# Binding a helical face of a reverse transcriptase-related protein

The binder covers a surface of helices and loops, where aromatic and leucine side chains lie among arginines. It belongs to an RNA-directed DNA polymerase (reverse transcriptase)-related family protein from Rhynchospora pubera.

Target: MLALAGKKATPFLFCWHLKVRPSVRLFLLLLFNNRLLTQQQLQRRHISPGSPCVLCSSQAFEDSLHLFFQCPFVNEVWNSIRLVLHAPPLVVSHSVGESLVSSFMALGSDARLRIWLAVTLWYVWTERNNVVFRRSPSSAAATVAKISQEALACLRWL

Starting design, a 66-residue minibinder: GIRYLATLTPKDAYELVAELLEKGYIIDAQVFGDVFKLPVYKDGRFTLIVIYNPEENTFDVYKKEN

Predicted structure:
């Protein structure tokens, strides 16, 4: 109960003030509330029987906790970025919301690193959708390139 | 059909989406490149869609009639 009370106020205020495009802020709001339509959410709504994550070969069930924090794909992408920036690894907890808060808190008050993480999560979702709807193979290197281009653009306005 | 309802600032769009989530609406985030669309459903039925306009930095809302 204590973790839930802290998360409600922090994720909402944080998303609104983050210096990324408004679409990224709305995306993060949906992610914080665990309302992205992953295969897990589609299964809960009886729209899909569920299927494994399309970004990795682990056969793990696609829910937001896996897709954004546990998946080998997102960790490969973030490791490529964070090692250059001297940023910490993603913090994985028992829920997507707690993992998201903890991962952003681990960056401290560094607005630059927070932008990098936000843009990373956005492009993980974009890449997942490209695989699902456009049948394109996933590419961590291409994803890192897209993240770098957008994050650097956002940083010019700090 | 579908009719134009409003064009929202980013702040108003954020507040609308937060309200819809609180009320238990189902929102599908369709993101492809610069395309960002949020079709909204209640009780399995399409209700409205929010569409991001990157050139104007606004969100257009279209509501289903009847």
């Amino acid at each position: 109960m204590l973790a839930l009370a802290g998360k409600k106020a922090t994720p909402f205020l944080f998303c609104w003030h983050l210096k990324v495009r408004p679409s990224v802020r709305l995306f993060l709001l949906l992610l914080f509330n665990n309302r992205l339509l992953t295969q897990q959410q589609l299964q809960r709504r009886h729209i899909s029987p569920g299927s494994p994550c399309v970004l990795c070969s682990s056969q793990a069930f696609e829910d937001s906790l896996h897709l954004f924090f546990q998946c080998p794909f997102v960790n490969e992408v973030w490791n490529s970025i964070r090692l250059v920036l001297h940023a910490p690894p993603l913090v994985v907890s028992h829920s997507v919301g707690e993992s998201l808060v903890s991962s952003f808190m681990a960056l401290g008050s560094d607005a630059r690193l927070r932008i990098w993480l936000a843009v990373t999560l956005w492009y993980v979702w974009t890449e997942r959708n490209n695989v699902v709807f456009r049948r394109s193979p996933s590419s961590a290197a291409a994803t890192v390139a897209k993240i770098s281009q957008e994050a650097l653009a956002c940083l010019r306005w700090l | 059909g579908i009719r134009y309802l409003a064009t929202l600032t980013p702040k108003d769009a954020y507040e609308l989406v937060a309200e819809l989530l609180e009320k238990g609406y189902i929102i599908d985030a369709q993101v492809f490149g610069d395309v960002f669309k949020l079709p909204v459903y209640k009780d399995g039925r399409f209700t409205l869609i929010v569409i991001y306009n990157p050139e104007e930095n606004t969100f257009d809302v279209y509501k289903k009639e009847n």

All structures and binding outcomes here come from computation, not experiment. Mutations are always in the binder, and each variant is built from, and compared with, the best design so far.

## The first helix and nearby loops

Q: Is Tyr14Ile/Asp28Ser/Glu65Asp predicted to be tolerated without loss of affinity?

A: No, predicted affinity falls sharply, and no reliable complex emerges. In the starting design, helix residue Tyr14 lies against the target's Phe12, Cys15, Trp16, Leu26 and Leu29, loop residue Asp28 touches target Leu37, and Glu65 makes no lasting contact. Isoleucine may cover that broad patch poorly, but no mutation is isolated.

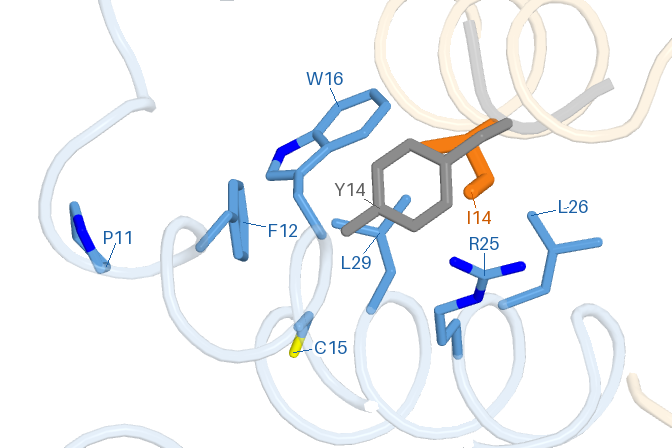
Tyr14Ile near target Phe12, Trp16, Leu26 and Leu29, with the old side chain gray, the new one orange and target residues blue. Here and below, any dashes link polar atoms that lie close in one sampled model; the text follows the consensus of the predictions, so the two can differ.

Q: Rate Ala18Phe for predicted binding: helps, hurts, or neutral?

A: It helps greatly. The small helix alanine only grazes target Phe12 and Leu29, whereas phenylalanine rests against Leu4, Lys8 and Leu29, probably filling spare hydrophobic space. This becomes the best design so far.

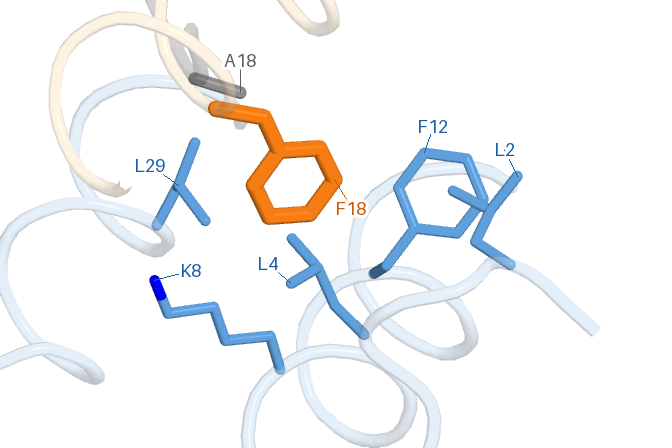
Ala18Phe among target Leu4, Lys8, Phe12 and Leu29.

Q: How does Ala13Leu change modelled binding?

A: It erodes it severely. Helix residue Ala13 just reaches target Leu26, and the variant cannot be placed with confidence, so contacts offer no explanation.

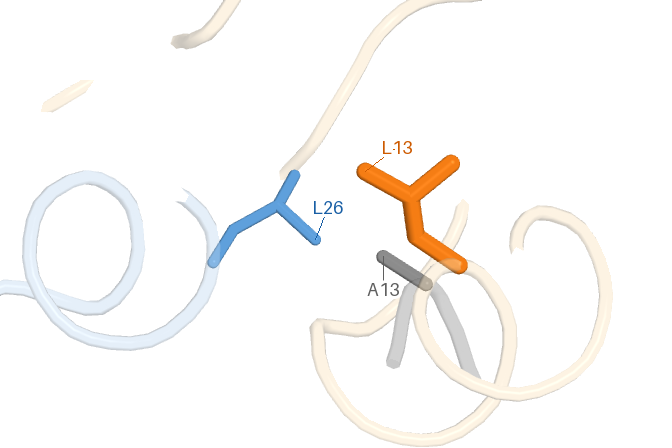
Ala13Leu beside target Leu26.

Q: Can Lys11Trp/Ala29Phe/Asp34Glu out-bind the best design so far in the model?

A: No, it falls far short, with no dependable binding position. Beforehand, helix residue Lys11 leans on target Trp16. In the loops, Ala29's backbone hydrogen-bonds to target Trp125 and Asp34 skims Arg21. Either added ring might crowd the interface.

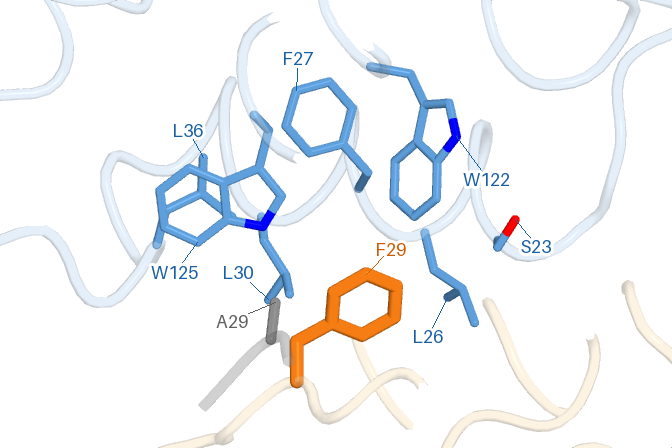
Ala29Phe near target Leu30, Leu36, Trp122 and Trp125.

Q: Does predicted affinity survive Tyr25Glu/Asp34Glu/Leu38Phe?

A: No, much is lost. Loop residue Tyr25 starts with a backbone hydrogen bond to target Arg35, while Asp34 and strand residue Leu38 brush target Arg21 and Leu30, respectively. The variant's placement is too uncertain to assign blame.

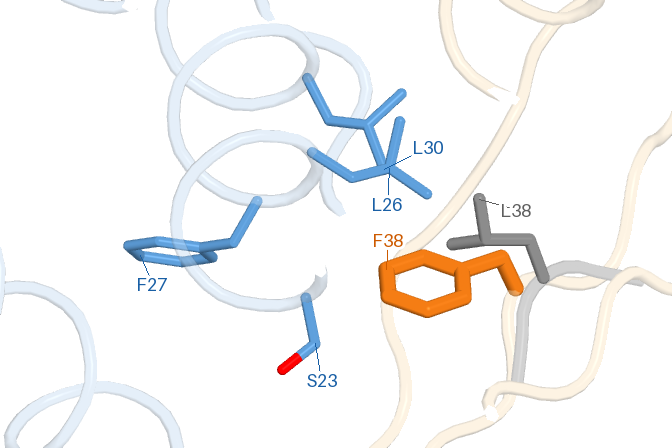
Leu38Phe near target Leu26, Phe27 and Leu30.

## The hydrophobic centre and its rim

Q: Is Ala13Trp/Tyr14Leu/Val31Trp expected to help, hurt, or be neutral?

A: It hurts badly, leaving no credible complex. Tyr14 loses the ring that meets target Trp16, Leu26 and Leu29. Bulky tryptophans replace Ala13 and strand residue Val31, which sits against target Trp122 and Trp125. Together these plausibly spoil the fit.

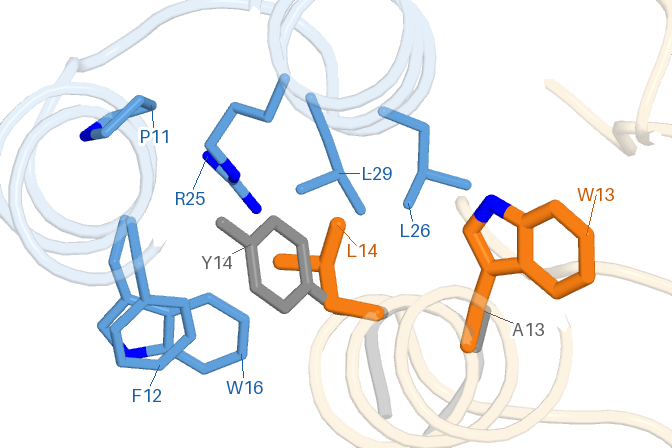
Tyr14Leu and Ala13Trp near target Trp16, Leu26 and Leu29, with the variant overlaid on the earlier design's pose.

Q: What does Pro10Leu/Tyr14Phe/Phe32Tyr do to computed binding?

A: It weakens it greatly, and no trustworthy arrangement is found. Originally, helix residue Pro10 meets target Pro22, and strand residue Phe32 meets Asn129, Phe133 and Arg134. Position 14 keeps its ring, but the separate effects cannot be untangled.

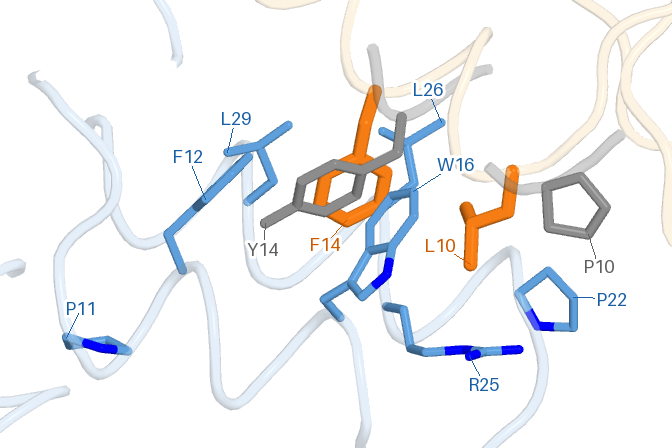
Tyr14Phe and Pro10Leu near target Trp16, Pro22 and Leu26.

Q: Is Leu21Val/Glu22Gln/Leu38Ala predicted to beat the best design so far?

A: No, it trails by a wide margin. On the helix, the shorter Val21 keeps target Arg35 and gains Asn33 but loses Leu29 and Leu30, while Gln22 only skirts Asn33. Ala38 no longer reaches target Leu30, and Tyr25 loses its backbone bond to Arg35. Thinner hydrophobic packing is a likely cost.

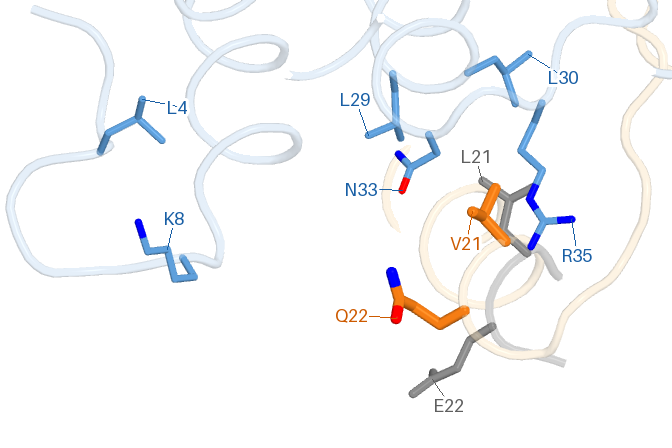
Leu21Val and Glu22Gln near target Leu29, Leu30, Asn33 and Arg35.

Q: Does the model tolerate Phe32Val/Gly33Glu/Leu38Phe without loss of affinity?

A: No, predicted affinity drops steeply. Phe38 gains packing against target Ser23, Leu26 and Leu30, but Val32 gives up its predecessor's contacts and loop residue Glu33 hardly reaches Arg134. Neighbouring Val31 loses target Trp125 and Asn129, suggesting that this edge loosens.

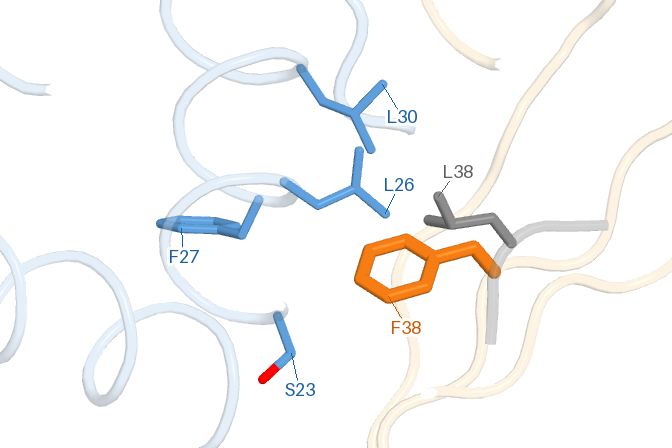
Leu38Phe beside target Ser23, Leu26 and Leu30.

Q: Rate the predicted effect of Asp28Trp/Tyr52Trp: helps, hurts, or neutral?

A: It hurts considerably. Position 28 trades target Leu37 for Leu42, while strand position 52 keeps Pro22 and Ser23. The binder's Leu21 and Ala29 lose backbone hydrogen bonds to target Arg35 and Trp125, respectively, perhaps displaced by the added bulk.

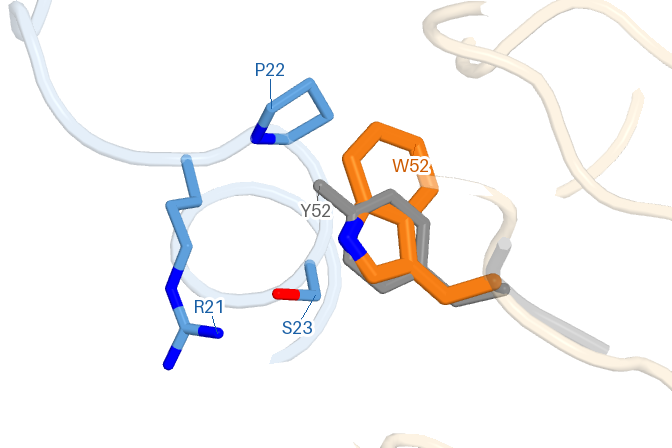
Tyr52Trp beside target Arg21, Pro22 and Ser23.

Q: How does Tyr14Phe/Gly24Asp alter predicted binding?

A: It boosts it. Phe14 keeps target Trp16, Leu26 and Leu29 and adds Phe12, Cys15 and Arg25, so the hydroxyl appears dispensable. In the loop, Asp24 forms a salt bridge with target Arg35, which glycine merely grazed. Either could contribute, and both carry forward.

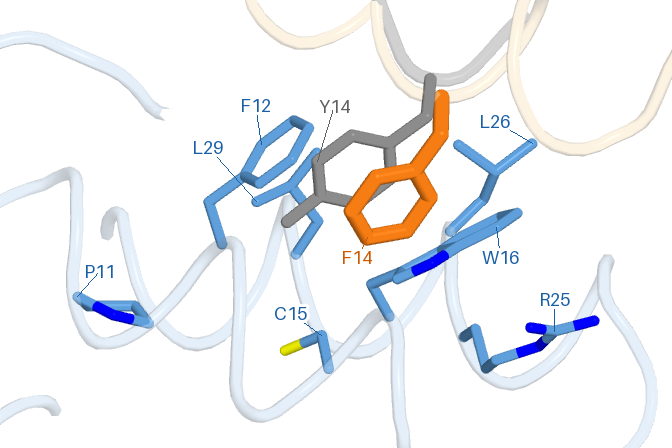
Tyr14Phe among target Phe12, Cys15, Trp16, Arg25, Leu26 and Leu29.

## The strands, loops and flanking helix

Q: Can Gln30Glu out-bind the best design so far in the prediction?

A: No, it falls well short. Neither side chain at this strand position holds a steady target contact. Neighbouring Val31 loses target Thr126, but that hardly explains so large a decline.

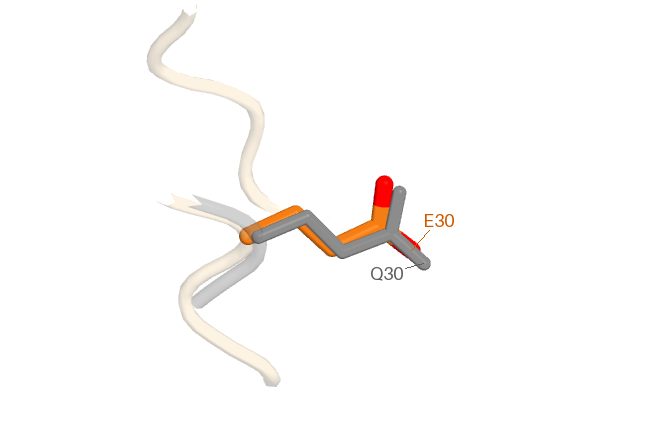
Gln30Glu, with no target residue near enough to draw.

Q: Is modelled affinity preserved with Ala13Leu/Leu16Tyr?

A: No, it drops markedly. Leu13 now presses against target Leu26, while helix position 16 stays off the target. Elsewhere, Glu15 gains target Phe12, but Val31 loses its backbone bond to Asn129 and Tyr52 loses Ser23. The binder may sit slightly differently.

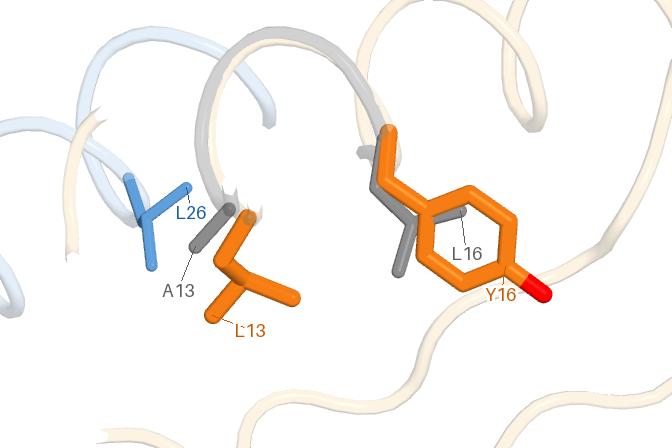
Ala13Leu and Leu16Tyr, with target Leu26.

Q: Does Lys11Arg/Phe32Asp/Thr58Val help, hurt, or leave predicted binding alone?

A: It helps. Arg11 keeps target Trp16 and adds Phe12. Asp32 exchanges aromatic packing for a salt bridge with target Arg134, a natural partner for an acid, although Val31's backbone bond to Asn129 goes. Strand position 58 remains away from the target. All three are kept, with none individually credited.

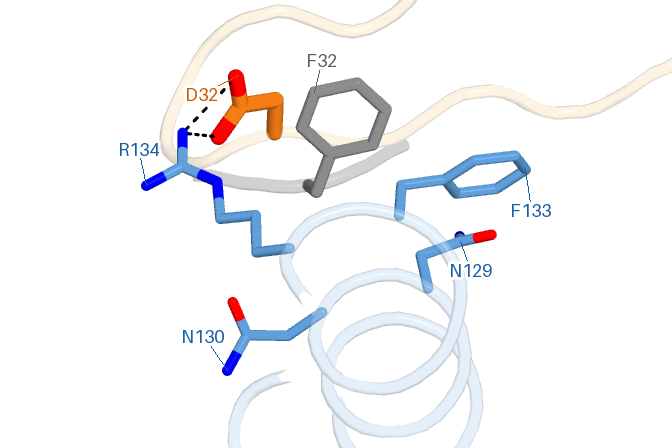
Phe32Asp near target Asn129, Phe133 and Arg134.

Q: How does Ala13Leu/Ile26Leu/Phe46Tyr change computed binding?

A: It strengthens it, and all three carry forward. Leu13 contacts target Leu26, and strand position 46 stays clear of the target. The binder's loop position 26 trades packing against target Leu37 and Arg45 for a backbone hydrogen bond to Arg35. Nearby, Ala29 bonds to that arginine's backbone and Asp28 forms a salt bridge with target Arg45, though Phe18 and Leu21 lose some contacts. Since Ala13Leu fared poorly twice before, the rearranged loop or earlier mutations may be what accommodates it.

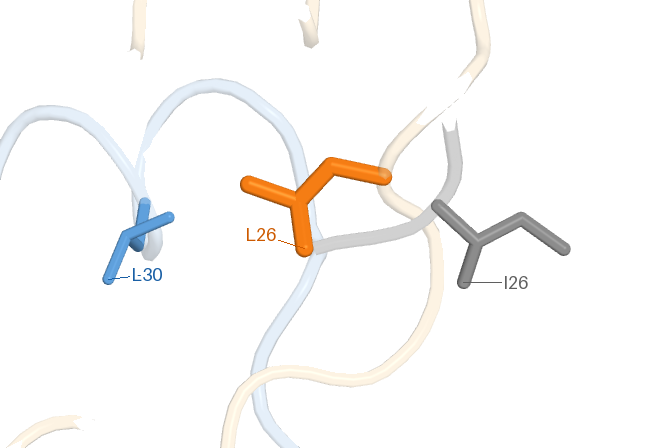
Ile26Leu near target Leu30, with the old binder overlaid on the new pose.

Q: Is Asp28Pro/Gln30Glu/Asp32Glu expected to out-bind the best design so far?

A: No, it roughly ties and is not adopted. Pro28 loses the salt bridge to target Arg45 but nestles against Arg35, Leu37, Gln41 and Arg45, which may compensate. Glu32 retains the bridge to target Arg134. Position 30 now touches target Leu37 with either side chain, so Gln30Glu's earlier penalty may depend on context.

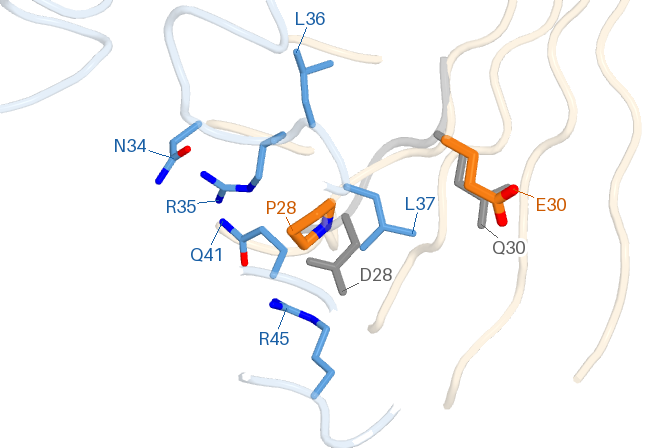
Asp28Pro and Gln30Glu near target Arg35, Leu37, Gln41 and Arg45.

Q: Is Pro10Ser/Leu26Ile/Asp32Asn tolerated without a predicted loss of affinity?

A: No, the loss is large, and no convincing complex forms. The variant removes the proline that touches target Trp16 and Pro22, reverses the loop substitution by target Arg35, and neutralizes Arg134's partner. Any of these could matter.

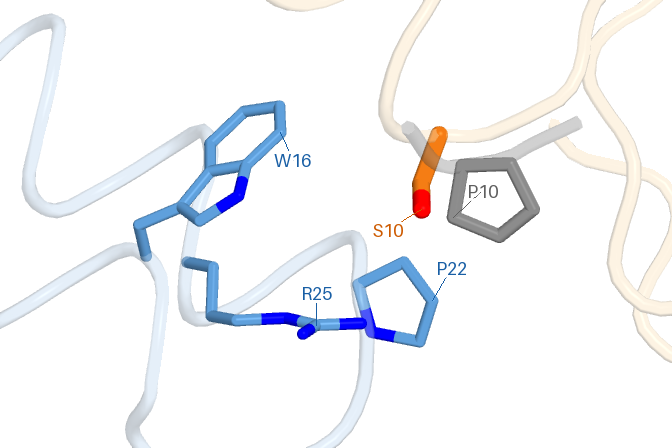
Pro10Ser near target Trp16, Pro22 and Arg25.

Q: Rate Asp34Ala/Phe59Arg in the model: helps, hurts, or neutral?

A: It hurts greatly. Ala34 cannot keep aspartate's salt bridge to target Arg21 or its hydrogen bond to Ser23. On the last strand, Arg59 abandons phenylalanine's packing against target Pro22 and Leu26. Both a polar and a hydrophobic anchor appear to be lost.

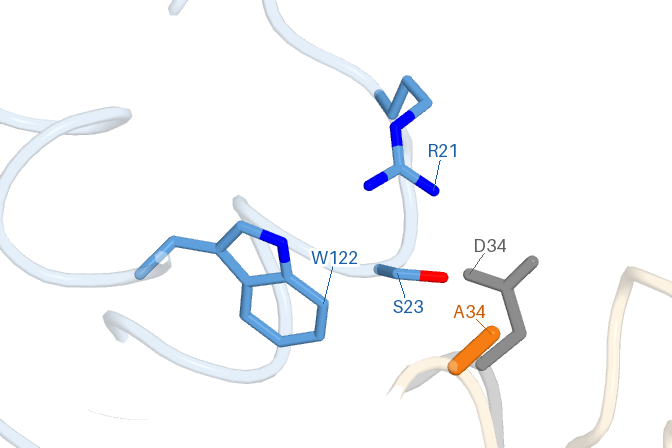
Asp34Ala near target Arg21, Ser23 and Trp122.

## The whole interface

The best design overall comes from the Ala13Leu/Ile26Leu/Phe46Tyr variant and also carries Lys11Arg, Tyr14Phe, Ala18Phe, Gly24Asp, Phe32Asp and Thr58Val. It is predicted to bind far better than the start, with a confidently modelled interface.

Final design: GIRYLATLTPRDLFELVFELLEKDYLIDAQVDGDVFKLPVYKDGRYTLIVIYNPEENVFDVYKKEN

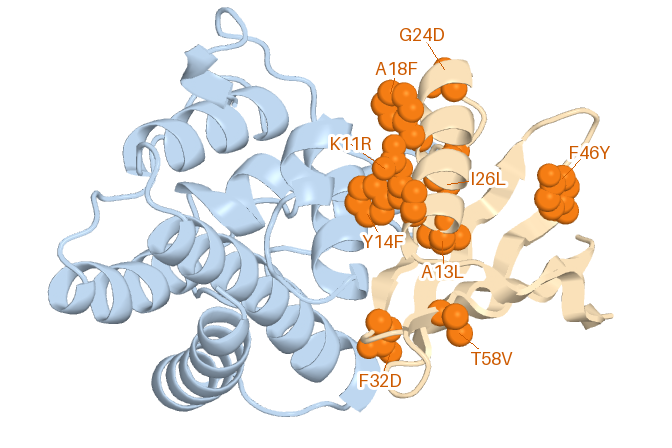
The final complex, with the target pale blue, the binder pale orange and side chains that differ from the start as orange spheres.

The predictions favor a hydrophobic helix face against the target's Phe12, Trp16, Leu26 and Leu29: aromatic rings at binder positions 14 and 18, with leucine at 21. Only Ala18Phe improves predicted binding as a lone mutation. The binder's Pro10, Tyr52 and Phe59 cover target Pro22, Phe36 meets target Leu26, Phe27 and Leu30, and compact Val31 fits against Trp125.

Around that centre, they favor acids facing arginines. Binder Asp24, Asp28, Asp32 and Asp34 pair with target Arg35, Arg45, Arg134 and Arg21, respectively, although a variant with Pro28 and Glu32 does about as well. Backbone hydrogen bonds from binder positions 26, 29 and 31 complete the fit.

The predictions discourage aliphatic replacements at 14, trimming 21, replacing Pro10 or Phe59, removing the charge at 32 or 34, and large rings at 13, 28, 29 or 31, though all these warnings come from combined mutations. Leu13 and Glu30 call for caution, because their outcomes vary with the rest of the binder.